# A minibinder at the surface of peptide deformylase

The starting design was a helical minibinder of 91 residues, modelled with its N-terminal loop tucked into peptide deformylase from the Patescibacteria group.

Target sequence: MAIRKIVTEGDPVLRTRTREIDTSELKGGGLATLVDDMIETMRSAQGVGLAAPQIGEGIRLFVAETPDGPIALANAEIVKRSRKTVRDEEGCLSIPGKFDRVTRAKSVTIRARMISGEPIEFTAHDFFARVIQHEIDHLDGILFVDRLNGPEK

Starting design: FQYNSRMPLSAWLVAVALRILLEELRKEGKEEQAKAVAEALAKIKAIGYSKLSADEIKEILEKELEKLSEKDRKELREEFKNILKKFGVEY

Co-folded model of the target and the binder:
């Protein structure tokens, strides 16, 4: 288990769409060390979410804290967004010292794979939904500063 | 995702901090303190994180801490405070 370097804004990996993770990569157990490193890196940097591009890995993987323990989600996609939105502050470990307000869906339904390969689908609400939307953006090369001051709803 | 310390701590994040506290207490071999925190988390989960305020979560924790010695309560509170400080929150 090792702390990975968190890359900062300007690094091309943060702006590149990540690749899907093959089922064979998941079921082979080859991501277990990376996931452990990502969780340790997230916690060391005092964050609550971390996407693989933030440590130089161009794959569709992120980790996040939950009250039931940290989770790791591969190939996550939002399959439903609530019409209701919330405007609230976000910060990014790859843009240190910057916080600003972003409008996000209040709830999102996520389809993903656990690193075991097992499919998972769930609905996240409020702050957790915000964290997930933020991390999925990273997988598409989108930073929260791209979403500042959207139209009022 | 980096949490802004200038914002009020959400119930969800307080519950995350309690989970981290539980993990640290177990690593340190502080079994009675860990048990109290685990029981608090179990009660919080049974109610539902979205139905509780941060203050209500703290109240549930404090009730479980009544089972501990004064020394253990003080140590646990200090460690919890230090975890919250890592999220940039004072106290």
């Amino acid at each position: 288990m090792a702390i990975r370097k968190i890359v900062t804004e300007g690094d091309p990996v943060l702006r590149t769409r990540t690749r899907e993770i093959d089922t064979s990569e998941l079921k082979g157990g080859g991501l277990a060390t990376l996931v452990d490193d990502m969780i340790e890196t997230m916690r060391s940097a005092q964050g609550v979410g971390l996407a693989a591009p933030q440590i130089g890995e161009g794959i569709r993987l992120f980790v996040a804290e939950t009250p039931d323990g940290p989770i790791a989600l591969a190939n996550a996609e939002i399959v439903k967004r609530s019409r209701k939105t919330v405007r609230d502050e976000e910060g990014c470990l790859s843009i240190p010292g910057k916080f600003d307000r972003v409008t996000r869906a209040k709830s999102v339904t996520i389809r993903a794979r656990m690193i075991s390969g097992e499919p998972i689908e769930f609905t996240a609400h409020d702050f957790f939904a915000r964290v997930i939307q933020h991390e999925i953006d990273h997988l598409d090369g989108i930073l929260f500063v791209d979403r500042l001051n959207g139209p009022e709803k | 995702f980096q949490y802004n310390s200038r914002m009020p701590l959400s119930a969800w994040l307080v519950a995350v901090a309690l989970r981290i506290l539980l993990e640290e207490l177990r690593k340190e071999g502080k079994e009675e303190q860990a048990k109290a925190v685990a029981e608090a988390l179990a009660k919080i989960k049974a109610i539902g994180y979205s139905k509780l305020s941060a203050d209500e979560i703290k109240e549930i924790l404090e009730k479980e801490l009544e089972k501990l010695s004064e020394k253990d309560r003080k140590e646990l509170r200090e460690e919890f405070k230090n975890i919250l400080k890592k999220f940039g929150v004072e106290y």

The binder's Phe1 lay among target residues Val48, Glu90, Phe127, Arg130, Val131 and His134, and the backbone of its first two residues hydrogen-bonded to the target's Val48, Gly49, Gly91 and Glu135. The binder's first helix laid Trp12, Ala15, Val16 and Arg19 against the target loop around Pro67. Salt bridges joined binder Glu23 to target Arg43 and binder Lys45 to target Asp68.

All structures and changes in binding were computed, not measured. Each step modified the best design so far, called the baseline.

## 1. Trp12Lys/Lys86Gly

When Trp12Lys/Lys86Gly went into the binder, predicted affinity fell sharply. Trp12 had rested against the target's Thr66, Pro67, Phe127 and Phe128, a largely nonpolar patch that lysine only grazed. In the fourth helix, Gly86 gave up most of the contact with target Gln46. Losing the indole was the likelier cause, although the two effects were not separated.

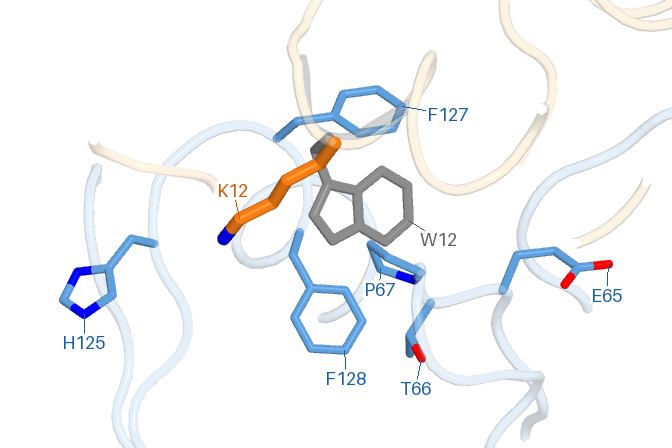
Trp12Lys near target Pro67, Phe127 and Phe128, with the old side chain gray, the new one orange and target residues blue. Throughout, dashed lines are the polar contacts of just the one model drawn; the text follows the consensus of the predictions, so the two can differ.

## 2. Asn4Thr/Arg19Glu

Asn4Thr/Arg19Glu was flagged as probably looser than the baseline in the prediction. Thr4 lost the hydrogen bond to target Glu89, Glu19 lost the one to the target's Pro67 backbone, and binder Tyr49 lost its bond to target Asp68. A new carboxylate beside that aspartate may also have been repelled.

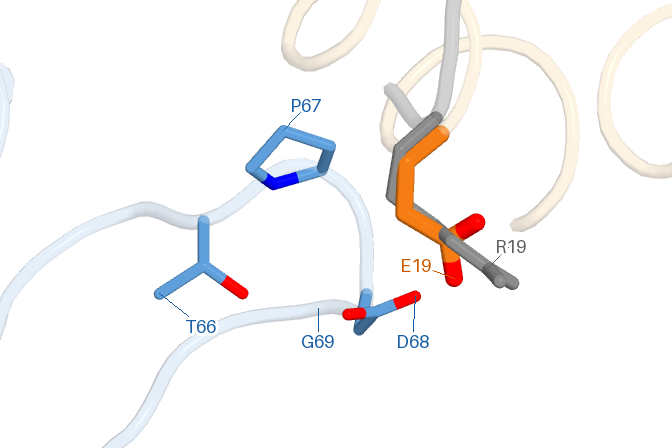
Arg19Glu beside target Pro67, Asp68 and Gly69.

## 3. Glu23Phe

For Glu23Phe, the computed verdict was a loss. Glutamate had linked the first helix to target Arg43 through a salt bridge, whereas phenylalanine found no lasting partner. The site appeared to reward complementary charge over nonpolar bulk.

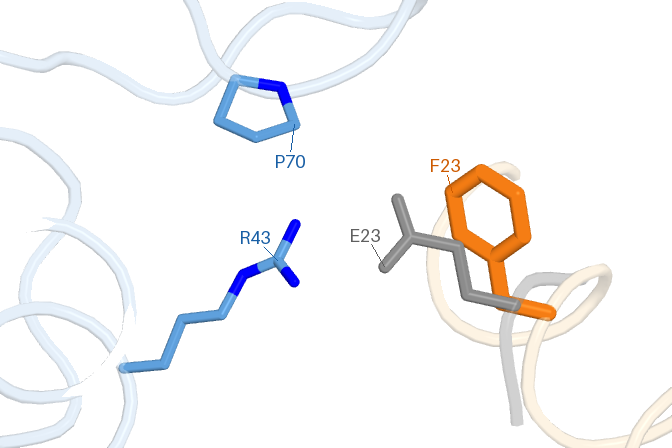
Glu23Phe with target Arg43 and Pro70.

## 4. Phe1Leu/Glu23Tyr

With Phe1Leu/Glu23Tyr in the binder, modelled affinity fell. Leu1 kept the contacts of phenylalanine, but Tyr23 only brushed target Arg43, and a new contact between binder Ile20 and target Glu65 did not compensate. The missing salt bridge was a plausible cause, as in step 3, though leucine may have contributed.

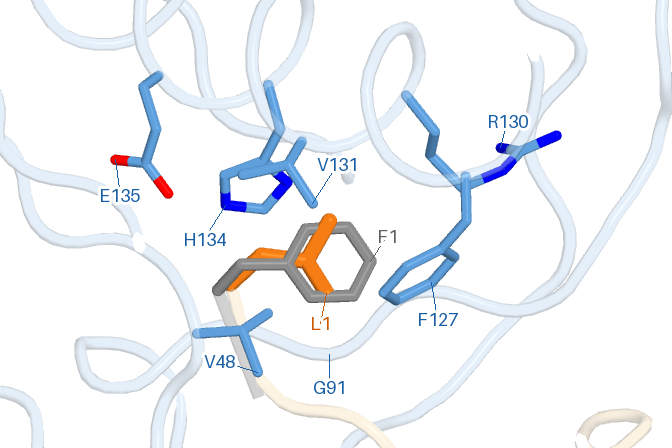
Phe1Leu among target Val48, Phe127, Val131 and His134.

## 5. Val16Tyr

The prediction flagged Val16Tyr as probably weaker than the baseline. Tyrosine gained a hydrogen bond to target Glu65 but surrendered valine's fit against target Thr66 and Pro67. The binder's Glu23, Tyr49 and Lys86 also lost interactions, suggesting that the large ring disturbed the seating of the first helix.

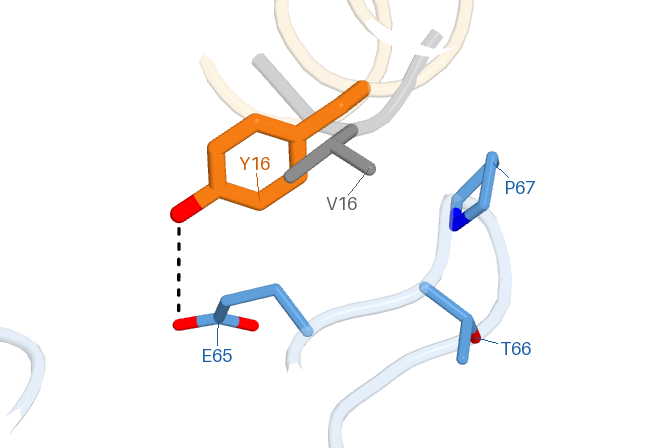
Val16Tyr beside target Glu65, Thr66 and Pro67.

## 6. Phe1Arg

The verdict on Phe1Arg was a predicted loss. Arginine retained the backbone bonds to target Val48 and Gly49 but lost the pocket contacts and the bond to target Glu135. Binder Gln2 also lost its packing against target Gly91, Cys92 and Leu93. A long, charged side chain apparently suited this pocket poorly.

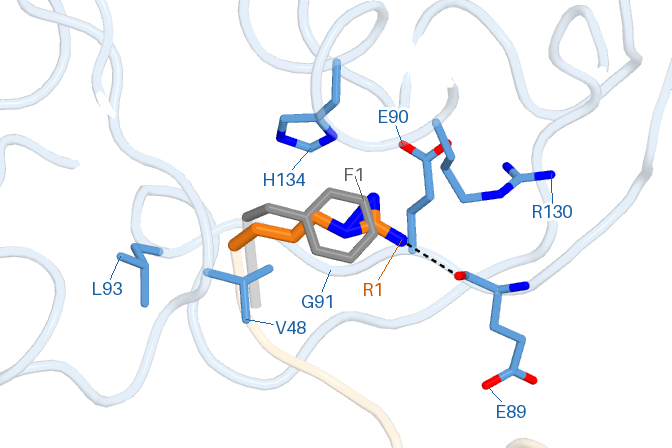
Phe1Arg with target Val48, Glu90, Arg130 and His134.

## 7. Tyr3His/Ser10Asn

When Tyr3His/Ser10Asn was introduced, predicted affinity rose. Tyr3 had leaned on target Phe127, while His3 only skimmed it and target Phe99. Binder position 10, also in a loop, stayed at the edge of Phe127, and binder Gln2 lost contact with target Cys92. These contacts did not explain the gain, and neither substitution could be credited alone. Both entered the baseline.

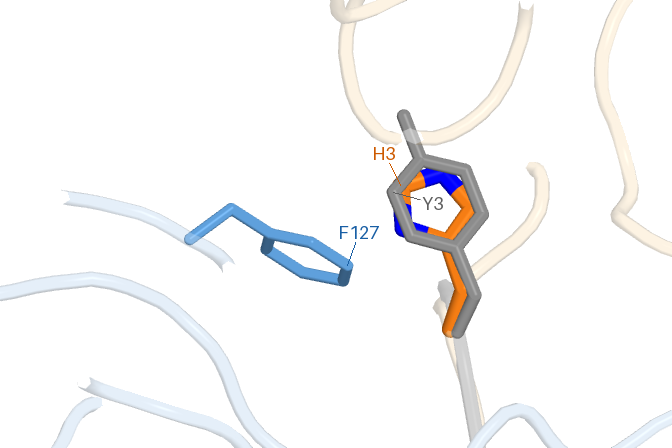
Tyr3His beside target Phe127.

## 8. Gln2Glu/Lys86Val

Gln2Glu/Lys86Val was predicted to be probably looser than the new baseline. Glu2 kept the backbone bond to target Gly91 and reached Cys92, and Val86 still met target Gln46. Binder Asn4, however, lost its hydrogen bond to target Glu89. The added negative charge may have been unwelcome near this acidic stretch.

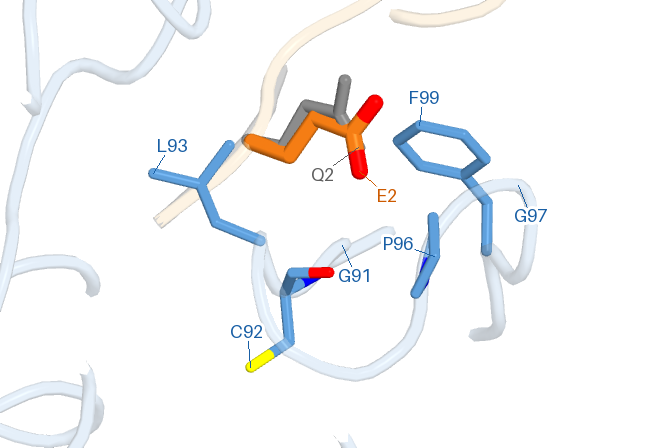
Gln2Glu near target Gly91, Cys92, Leu93 and Phe99.

## 9. Asn4Arg

Asn4Arg was computed as a loss. In the N-terminal loop, arginine replaced the hydrogen bond to target Glu89 with a salt bridge and stayed against target Phe99. Binder Met7 lost its own contact with Glu89, so the longer side chain may have made its bridge at a neighbour's expense.

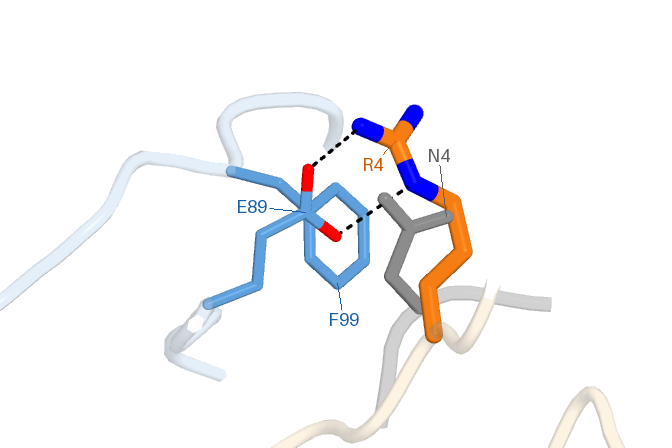
Asn4Arg with target Glu89 and Phe99.

## 10. Lys45Thr

Putting Lys45Thr into the binder lowered predicted affinity. Lysine had extended from the second helix to lie against target Asp68 and pair with its charge. Threonine, short and neutral, scarcely reached it, and the broken salt bridge probably accounted for the decline.

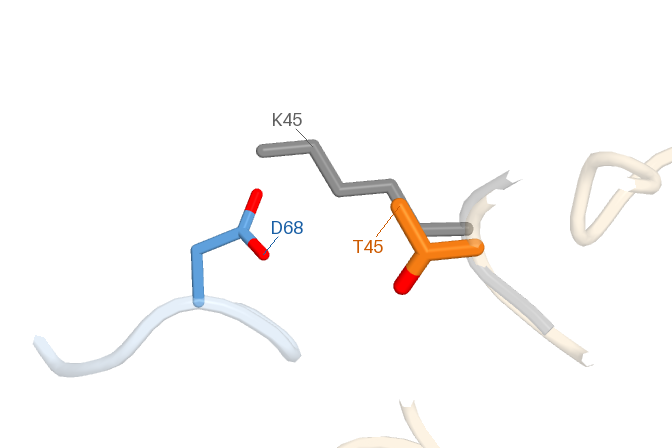
Lys45Thr opposite target Asp68.

## 11. Phe1Met/Met7Phe

Modelling flagged Phe1Met/Met7Phe as probably weaker than the baseline. Met1 preserved the pocket contacts, Phe7 remained against target Glu89, and binder Arg6 gained a salt bridge to that glutamate. The contacts offered no explanation for the setback.

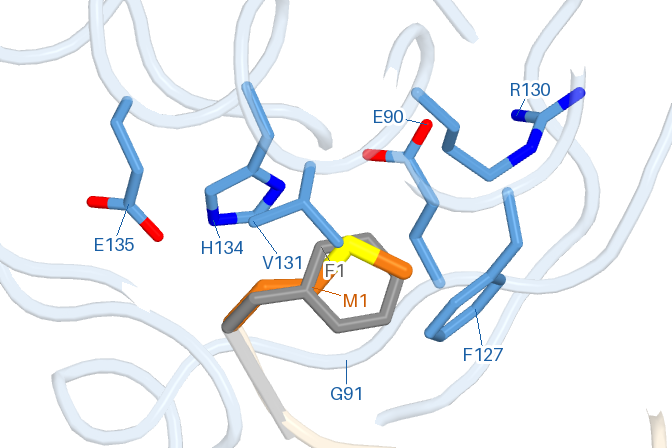
Phe1Met among target Phe127, Arg130, Val131 and His134.

## 12. Phe1His

For Phe1His, the predicted verdict was a loss. Histidine kept the backbone hydrogen bonds and most pocket contacts, but no longer lay against target Arg130. Its smaller, more polar ring presumably filled the site less well.

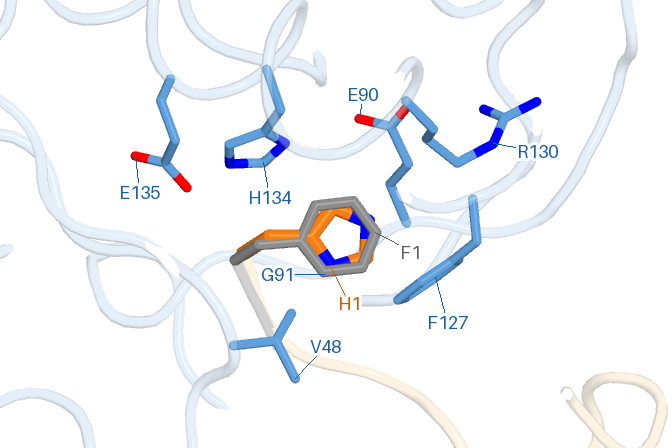
Phe1His among target Val48, Phe127, Arg130 and His134.

## 13. Asn4Thr/Leu13Gly

When the binder received Asn4Thr/Leu13Gly, expected affinity dropped steeply. Thr4 again lacked the hydrogen bond to target Glu89, and Gly13 abandoned leucine's nonpolar contacts with target Val48 and Phe127. Glycine may also have destabilized the first helix, but each substitution's share remained unknown.

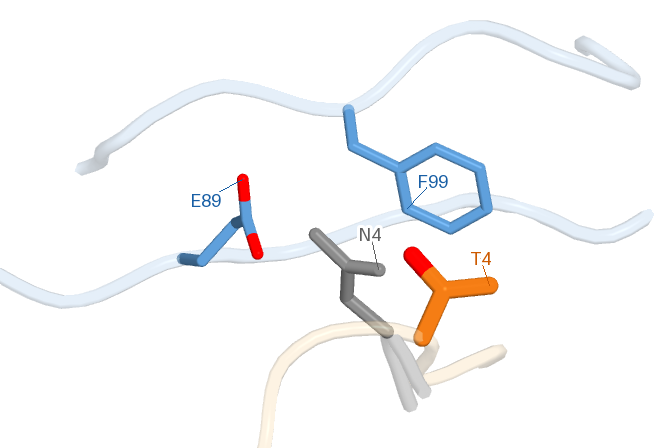
Asn4Thr beside target Glu89 and Phe99.

## 14. Gln2Asp/Asn4Phe

Gln2Asp/Asn4Phe came out of the prediction as probably looser than the baseline. Asp2 held the backbone bond to target Gly91 and added contact with Cys92. Phe4 stayed against target Phe99 but could not hydrogen-bond to Glu89. As in step 8, an acid at binder position 2 coincided with the loss of that bond, and either could have mattered.

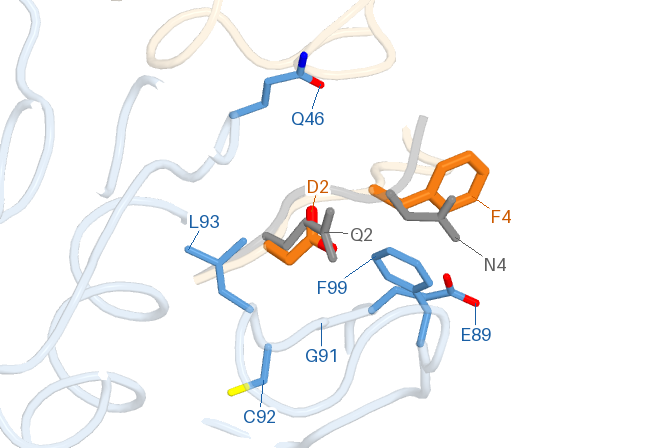
Gln2Asp/Asn4Phe with target Glu89, Gly91, Leu93 and Phe99.

## 15. Lys86Thr

The computed verdict on Lys86Thr was neutral. Threonine met target Gln46 as lysine had, suggesting that this fourth-helix contact needed neither length nor positive charge. The baseline kept lysine.

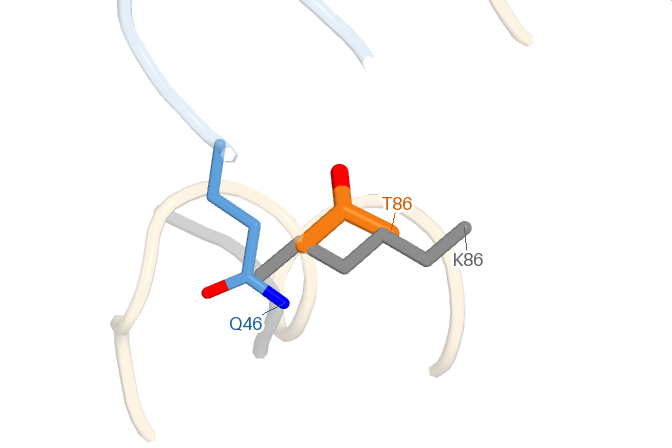
Lys86Thr beside target Gln46.

## 16. Met7Arg

With Met7Arg in the binder, predicted affinity rose. Like methionine, arginine lay against target Glu89, with no salt bridge evident. General attraction between this loop and the acidic target surface may have helped, though the contacts alone did not show why. Arg7 joined the baseline.

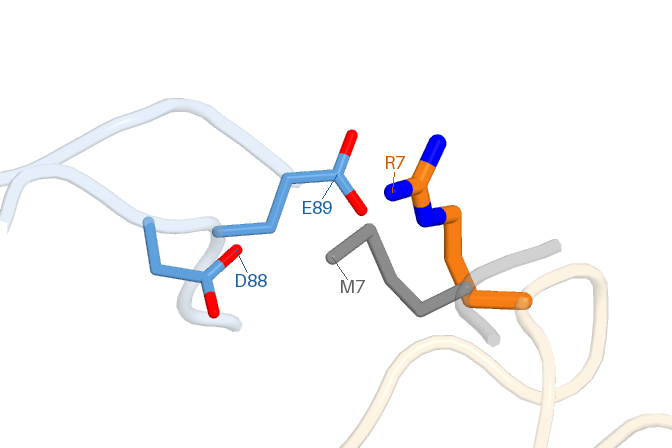
Met7Arg near target Asp88 and Glu89.

## 17. Asn4Arg

Asn4Arg, now alongside Arg7, was flagged by the prediction as probably weaker than the baseline. Arg4 again formed a salt bridge with target Glu89, and binder Tyr49 regained its bond to target Asp68, but Arg7 lost contact with Glu89. This echo of step 9 suggested that binder positions 4 and 7 competed for one glutamate.

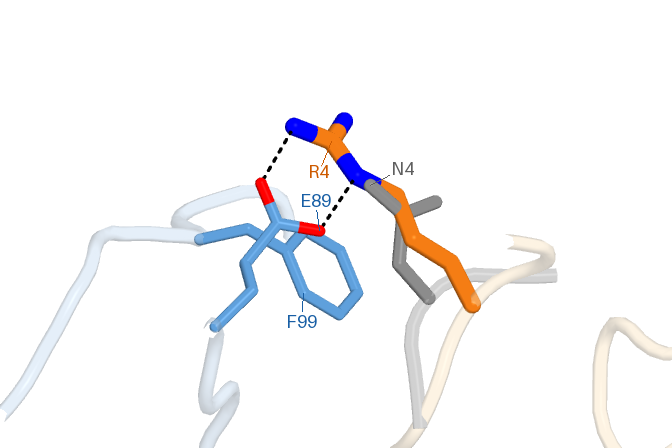
Asn4Arg near target Glu89 and Phe99.

## 18. Asn4Arg/Ile20Leu

The verdict on Asn4Arg/Ile20Leu was a large predicted loss. Binder Arg4 and Arg6 both paired with target Glu89, while Arg7 lost its contact. In the first helix, Leu20 settled against target Arg43, which isoleucine had only grazed. The deeper fall than in step 17 implicated leucine in this setting, for reasons the contacts left unclear.

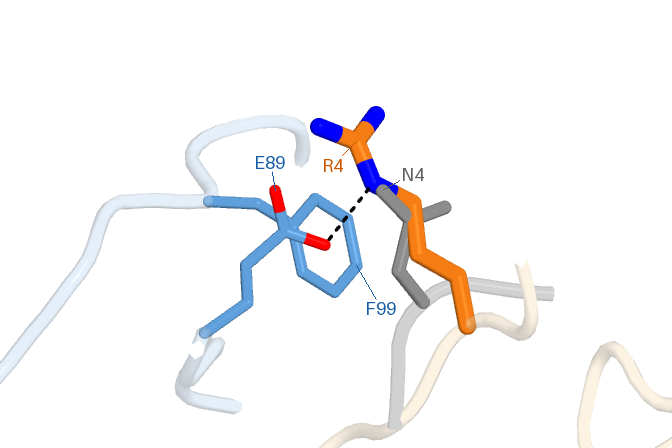
Asn4Arg beside target Glu89 and Phe99.

## The resulting design and its lessons

The best design was that of step 16. It carried Tyr3His/Met7Arg/Ser10Asn, had a confidently modelled interface, and was predicted to bind far better than the start.

Final design: FQHNSRRPLNAWLVAVALRILLEELRKEGKEEQAKAVAEALAKIKAIGYSKLSADEIKEILEKELEKLSEKDRKELREEFKNILKKFGVEY

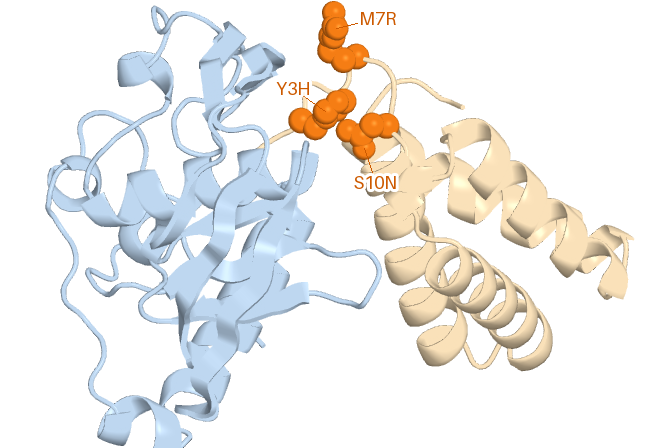
The final complex, with the target pale blue, the binder pale orange and the side chains that differ from the start as orange spheres.

The predictions favored an N-terminus held by backbone hydrogen bonds, with phenylalanine at binder position 1. Arginine and histidine were worse there, while leucine and methionine appeared only in losing pairs. Binder position 4 did best with compact asparagine bonded to target Glu89, and arginine helped at position 7 but hurt at position 4. His3 and Asn10 were favored as a pair.

Along the binder's first helix, the predictions favored nonpolar Trp12 and Leu13 against target Phe127, with small Val16 and hydrogen-bonding Arg19 at the target's Pro67 loop. They also favored an acid at binder position 23 for target Arg43 and a base at position 45 for target Asp68, whereas position 86 tolerated threonine. The changes to avoid were breaking those salt bridges, crowding binder position 16 and, on the evidence of paired substitutions, stripping nonpolar bulk from positions 12 and 13 or placing acids at positions 2 and 19.